Designing a minibinder against an OsmC family peroxiredoxin

The site on this OsmC family peroxiredoxin from Sulfolobaceae mixes methionines and aromatic rings with charged side chains and exposed backbone. A binder has to cover the greasy parts without stranding polar groups away from water, and here it must do so with 68 residues folded into three helices. All structures and effects described below are computed predictions of the interface, with nothing measured.

Target sequence: MEFSISLYGDFENPTVEIPGRREKASKLYLEAPLYAFLISIPHCIAEAFESIAKKEGIKIKDCKVRAVYEIDEKQFMLGYPVIKKIKVFIYNSGCSSEELEEMIRKVKKECPIYLSFSEKIEILPGN

Starting binder: SREELIAETRAIIAMLKRNVREAKSPKERGGFQRRLAFAKALLKKYEDNIYETSEEMSIMIVDTMVNQ

Predicted starting complex, target first:
């Protein structure tokens, strides 16, 4: 079972489609920490993609970034809203499929939030 | 297996129905009610062998996550 979040428009403050709503990213970042977590993943990827496209001279047209969140269904029923998998899809009609794949390879090398997903975080007493 | 998922989901639904009845506050009851609604929709999905997530289910997931 899954849900998706789609970002489009000016990636400085994109329009965000979440299930049942459409809002500016800036508004959703203020509403809840969980929205900030969910939206920041595709948002950081979208900004990295846009930055690389400007540097490489790649045209951006009708660009959309869609994050798909697969949940752990059993944990969810038990009150643990665990995300099991994250997939991010980049759409751009301004370039060829080959150019898009090359751009995605560069995003994987440069995007800080993508690069940060490797291990579980540690939670430790500060005392 | 699908049969094991259905049986497990039915057991969790029974537990959540009890939790709704015995909840000590409106916040606690609301939390159990959201999980119960999710579990019922998931049971129907398993019983009908449906793999797609509906927009209604997606809204329910996000509301549950945000409101914990």
């Amino acid at each position: 079972m899954e849900f998706s979040i789609s970002l489009y428009g000016d990636f400085e403050n994109p329009t965000v489609e979440i299930p049942g709503r459409r809002e500016k990213a800036s508004k959703l970042y203020l509403e809840a920490p969980l929205y900030a977590f969910l939206i920041s993943i595709p948002h950081c990827i979208a900004e990295a993609f846009e930055s690389i496209a400007k540097k490489e001279g790649i045209k951006i047209k009708d660009c959309k970034v869609r994050a798909v969140y697969e949940i752990d269904e059993k944990q969810f029923m038990l009150g643990y809203p665990v995300i099991k998998k994250i997939k991010v899809f980049i759409y751009n009609s301004g370039c060829s499929s080959e150019e898009l794949e090359e751009m995605i390879r560069k995003v994987k090398k440069e995007c800080p939030i993508y690069l940060s997903f490797s291990e579980k975080i540690e939670i430790l007493p500060g005392n | 297996s699908r049969e094991e998922l259905i049986a497990e989901t039915r057991a969790i639904i029974a537990m959540l129905k009890r939790n709704v009845r015995e909840a000590k506050s409106p916040k606690e009851r609301g939390g159990f009610q959201r999980r119960l609604a999710f579990a019922k929709a998931l049971l129907k999905k398993y019983e009908d062998n449906i793999y797609e997530t509906s927009e209604e289910m997606s809204i329910m997931i996000v509301d549950t996550m945000v409101n914990q």

Each trial mutates the incumbent, the best design so far, and is compared with it. Mutations are always in the binder.

Trial 1. For this binder, V62->I is predicted to be binding-neutral. On helix 3, valine rests against the target's F3, P19 and Y35, and isoleucine touches the same residues. The extra carbon seems to fit without finding anything new, and V62 stays.

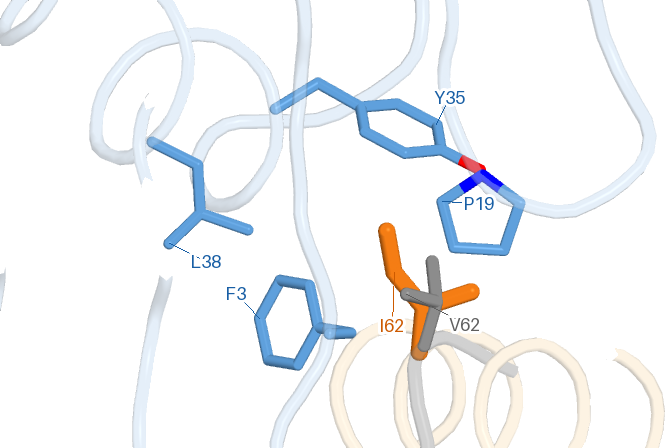
V62->I beside target F3, P19, Y35 and L38, with the old side chain in gray, the new one in orange and target residues in blue. These views use one predicted model apiece and draw its polar contacts as dashes; the discussion ignores those that don't recur across predictions.

Trial 2. It seems that I59->M, placed in the incumbent, is inconsequential for modelled binding. Either side chain lies on the target's P19 and G20, a loop that may offer too little relief to distinguish branched from straight. I59 is kept.

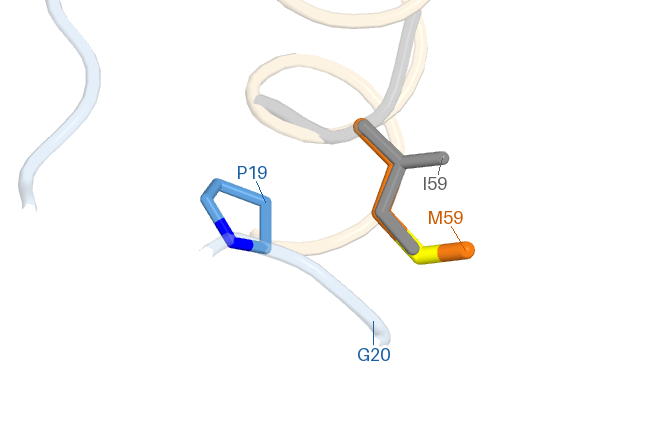
I59->M with target P19 and G20.

Trial 3. Judged against the incumbent, A39->R confers greatly diminished predicted binding. The alanine, on helix 2, sits against the target's M77, while the arginine variant yields no reliable bound structure. A long, charged side chain probably cannot fit where a methyl group does, and the mutation is dropped.

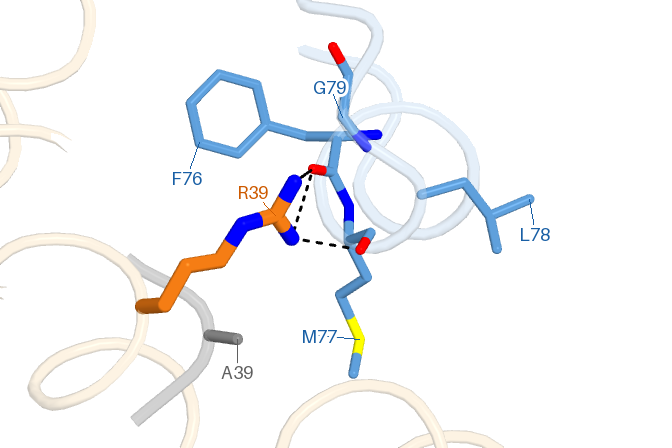
A39->R with target F76, M77, L78 and G79.

Trial 4. The pair A39->S/V66->L is expected to help binding. Serine stays small and keeps the contact with target M77. On helix 3, leucine reaches the target's L34 as well as the Y35 that valine touches, though binder V62 loses Y35. The longer hydrophobic reach is a plausible source of the gain, but neither mutation is tested alone. Both enter the incumbent.

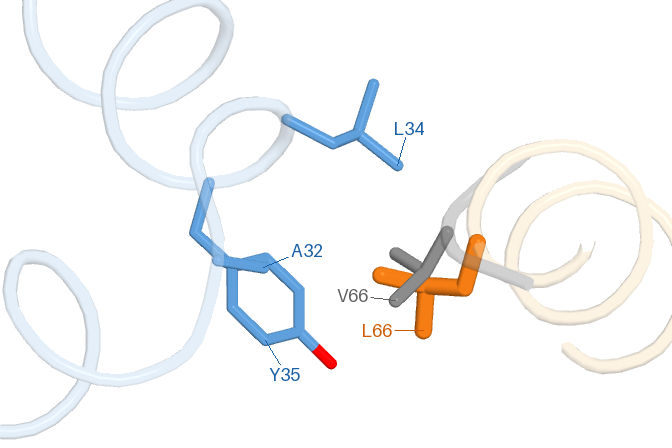
V66->L with target A32, L34 and Y35.

Trial 5. F38->N appears unfavorable to binding in the prediction. From helix 2, the phenylalanine spans the target's M1, I71, F76 and M77, of which asparagine retains only F76. Binder M60 picks up F76, but M65 loses it and E8 stops packing against target K74. A small amide is likely a poor filler for this hydrophobic hollow, and F38 stays.

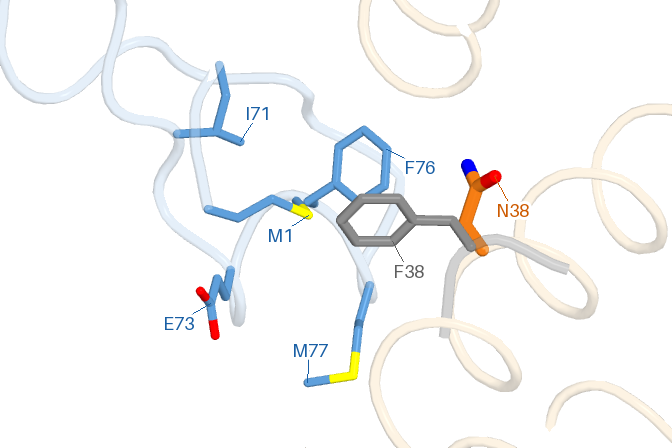
F38->N with target M1, I71, E73, F76 and M77.

Trial 6. Relative to the incumbent, S39->M sharply reduces computed binding. Serine touches target M77, whereas with methionine the complex cannot be modelled with confidence. Since methionine is uncharged and fares as badly as arginine, size looks like the shared problem. S39 is retained.

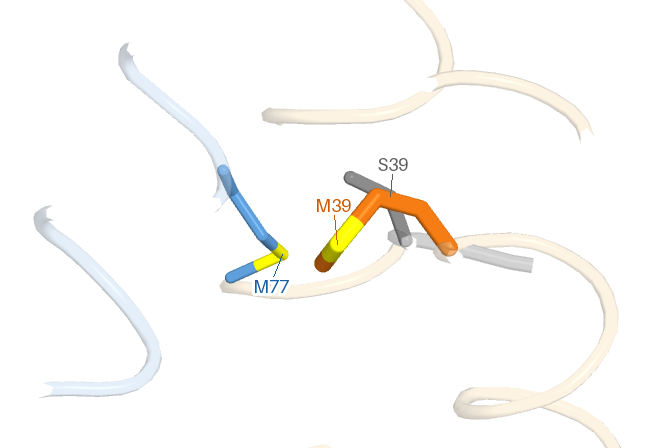
S39->M laid onto the earlier design's pose, with target M77.

Trial 7. I59->M, now alongside S39 and L66, is predicted to leave binding about the same. Methionine again covers target P19 and G20. Binder E55 gains a contact with P19, to no evident benefit, and the incumbent stands.

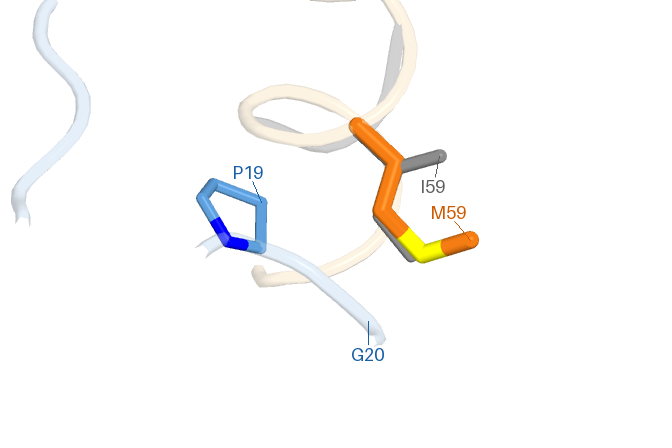
I59->M with target P19 and G20.

Trial 8. Placed in the incumbent, T64->I looks favorable to modelled binding. Both residues meet the target's F76 from helix 3, but isoleucine replaces a hydroxyl with hydrocarbon, which probably suits the aromatic ring better. The gain comes even though binder T53 stops packing on target E2 and S58 loses its hydrogen bond to that residue's backbone. I64 is carried forward.

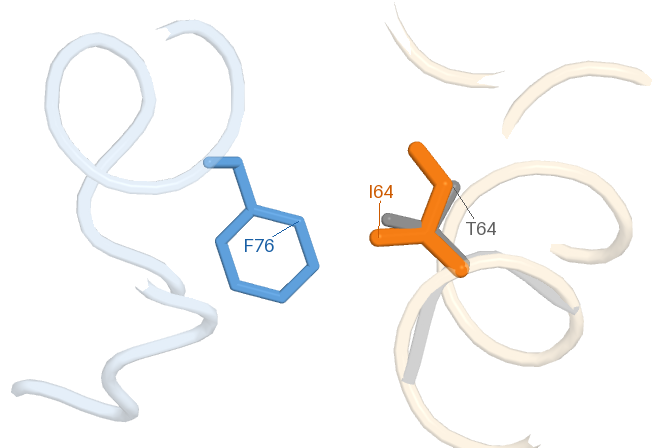
T64->I with target F76.

Trial 9. Against the new incumbent, I64->K confers much weaker predicted binding. Lysine keeps target F76 and extends to G79 and P81, and binder M65 also gains P81. The wider contact may come at the price of holding a charge against a nonpolar patch with no acid to pair with. I64 stays.

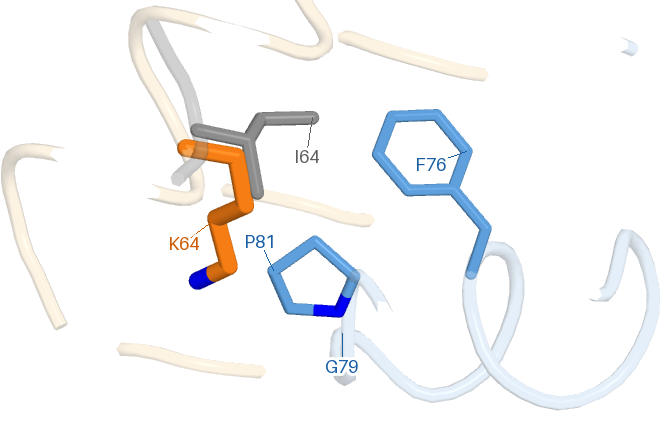
I64->K with target F76, G79 and P81.

Trial 10. For the binder carrying I64, I59->M is computed to be binding-neutral. Its partners are still target P19 and G20, so the two hydrophobic residues appear interchangeable here. Isoleucine remains.

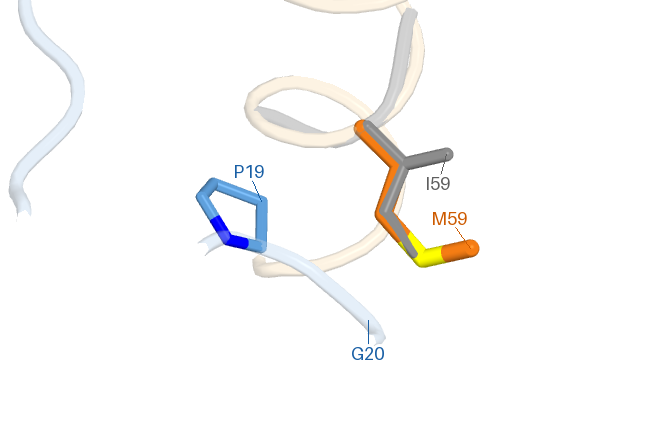
I59->M with target P19 and G20.

Trial 11. It seems that L16->Y/L42->Y is strongly unfavorable to predicted binding. On helix 1, L16 only grazes target M77, while tyrosine hydrogen-bonds to its backbone. On helix 2, Y42 keeps leucine's partners, target M1, E73 and M77. Binder T53 and S58 regain target E2 and S58 adds F3, but E8, T9 and I12 lose their packing on target K74, M77 and L78, respectively. The rings may push helix 1 out of place, though the blame cannot be divided. Both are discarded.

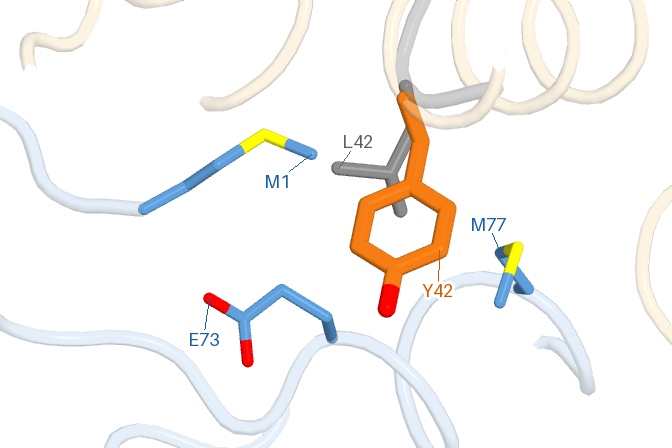
L42->Y with target M1, E73 and M77.

Trial 12. Compared with the incumbent, S39->N lowers expected binding. Asparagine still touches target M77, but its surroundings shift. Binder R35 loses a hydrogen bond to the M77 backbone, T9 loses M77 and I12 loses target L78. New contacts from binder E8 to M77 and from S58 to the target E2 backbone do not compensate. Even modest growth seems to crowd this position, and serine stays.

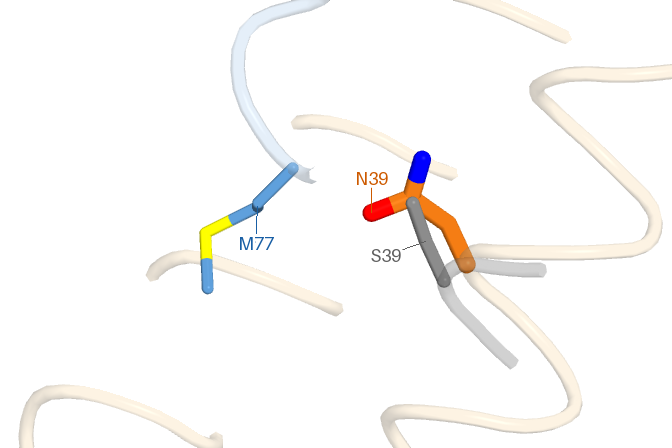
S39->N with target M77.

Trial 13. Q68->R is predicted to neither help nor hinder binding. The terminal glutamine touches target P81 and hydrogen-bonds to the backbone of G79, while arginine keeps only P81. Binder Y46 also stops packing against target E73. A hydrogen bond at a presumably mobile chain end may be worth little, and Q68 is kept.

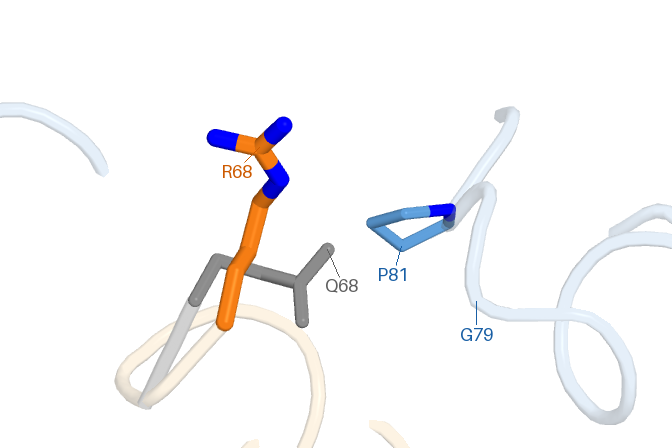
Q68->R with target G79 and P81.

Trial 14. In the incumbent, Y46->R/S58->W appears highly unfavorable to computed binding. On helix 2, arginine replaces tyrosine's hydrogen bond and packing with a salt bridge to the same target residue, E73. On helix 3, tryptophan keeps serine's contact with target P19, adds F3 and I18, and hydrogen-bonds to the S4 backbone. Binder T53 and E55 gain contacts too, but I59, V62 and L66 lose target G20, P19 and Y35, respectively. The indole may wedge helix 3 away, although arginine could also be responsible. Neither is adopted.

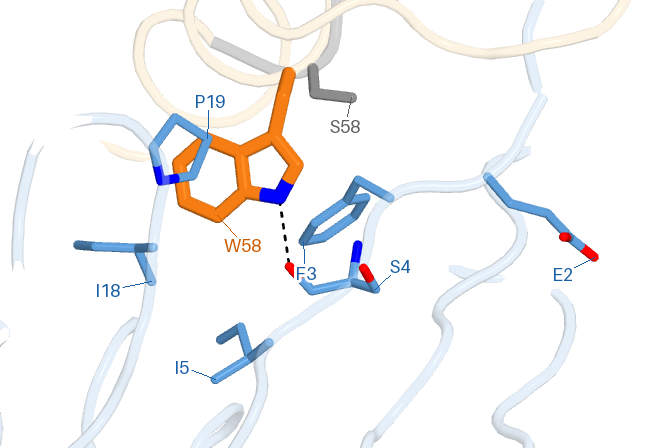
S58->W with target E2, F3, S4, I5, I18 and P19.

Trial 15. Judged against the incumbent, L42->A/I64->V confers no clear change in predicted binding. Alanine gives up target E73 and only brushes M1 and M77, while valine still meets F76. Binder Y46 gains M77, perhaps covering for the missing leucine, as E8 loses packing on target K74 and I61 loses M1. The two reductions are tolerated together, but the incumbent is unchanged.

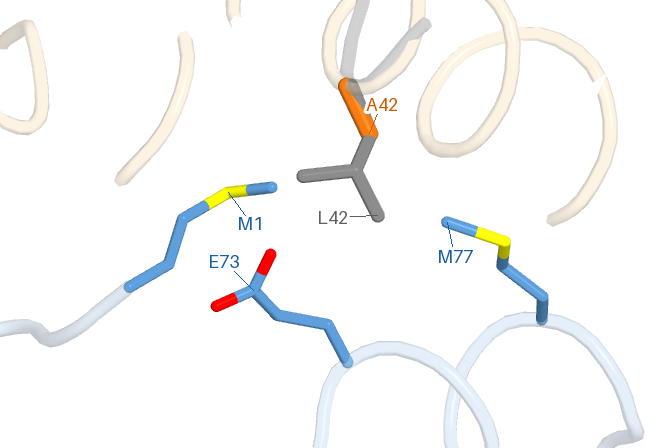
L42->A with target M1, E73 and M77.

Trial 16. For this binder, E8->W is modelled as binding-neutral. On helix 1, glutamate forms a salt bridge with target K74. Tryptophan forfeits it but lies across K74, M77 and L78, while binder I12 loses L78. The gains and losses may simply cancel, and E8 stays.

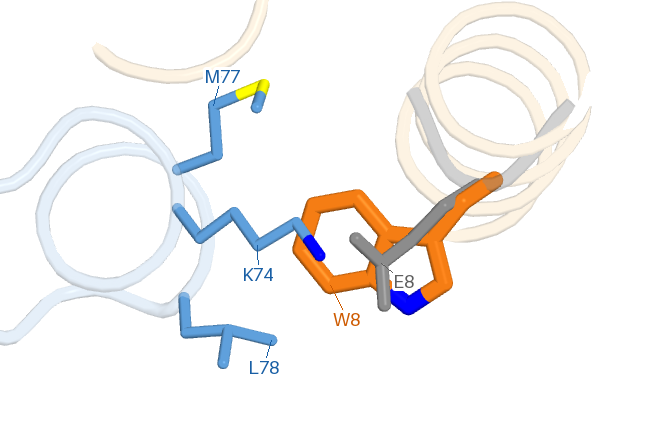
E8->W with target K74, M77 and L78.

Trial 17. It seems that M57->E is favorable to predicted binding. Both side chains touch the target's M1 from helix 3. Binder T53 recovers its packing on target E2 and S58 its hydrogen bond to the E2 backbone, while Y46 loses packing on target E73. Glutamate might be drawn to the target's positively charged amino terminus, but no such salt bridge appears, and the contacts leave the gain largely unexplained. E57 joins the incumbent.

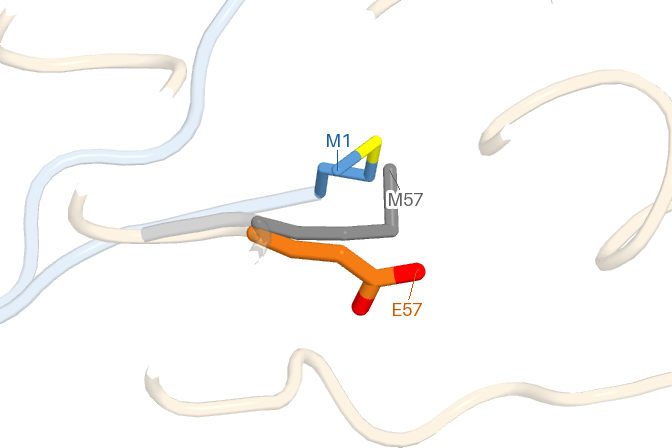
M57->E with target M1.

Trial 18. Set against the incumbent, I61->F greatly weakens expected binding. On helix 3, isoleucine nests among the target's M1, F3, I71 and F76. Phenylalanine gains E2 but loses F76, while binder F38 loses M1 and E8 loses packing on target K74. The rigid ring is probably the wrong shape for this pocket, and I61 is retained.

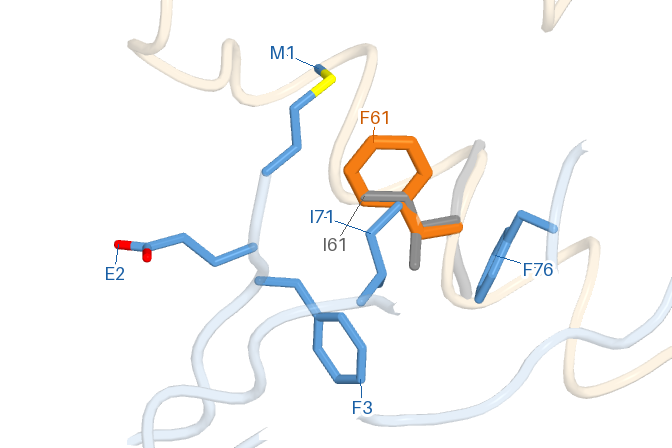
I61->F with target M1, E2, F3, I71 and F76.

The best design overall carries A39->S/M57->E/T64->I/V66->L. It is predicted to bind far better than the starting binder, and its interface is modelled with confidence.

Final binder: SREELIAETRAIIAMLKRNVREAKSPKERGGFQRRLAFSKALLKKYEDNIYETSEEESIMIVDIMLNQ

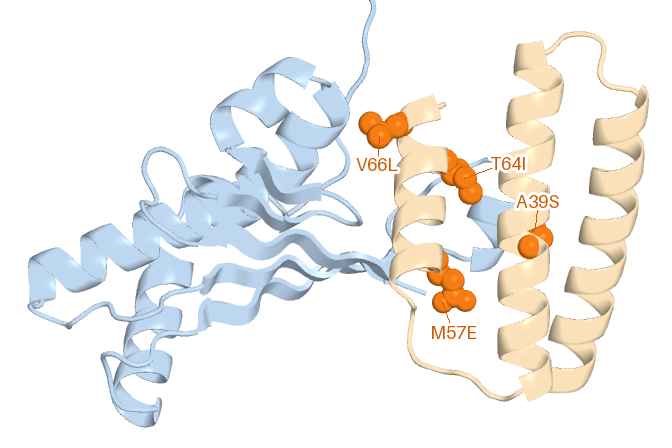
The final complex, with the target in pale blue, the binder in pale orange and side chains that differ from the start as orange spheres.

The predictions favor a binder that closely fits the hydrophobic surface formed by the target's M1, F3, I71, F76 and M77. Binder F38 and I61 carry the center, where an aromatic ring suits 38 and a branched aliphatic side chain suits 61. Position 39, facing target M77, needs to be as small as alanine or serine. Position 64 does best with an aliphatic residue against target F76. Binder M65 and L66 extend the nonpolar contact to target L34, with L66 also reaching Y35, although its advantage is seen only together with S39. Glutamate is preferred to methionine at 57, and binder positions 8, 59, 62 and 68 tolerate the alternatives tried.

The predictions argue against anything larger at 39, a small polar residue at 38, phenylalanine at 61 and lysine at 64, as well as the bulky pairs L16->Y/L42->Y and Y46->R/S58->W. On this target, an added contact or hydrogen bond appears to be worth little if it unsettles the packing around it.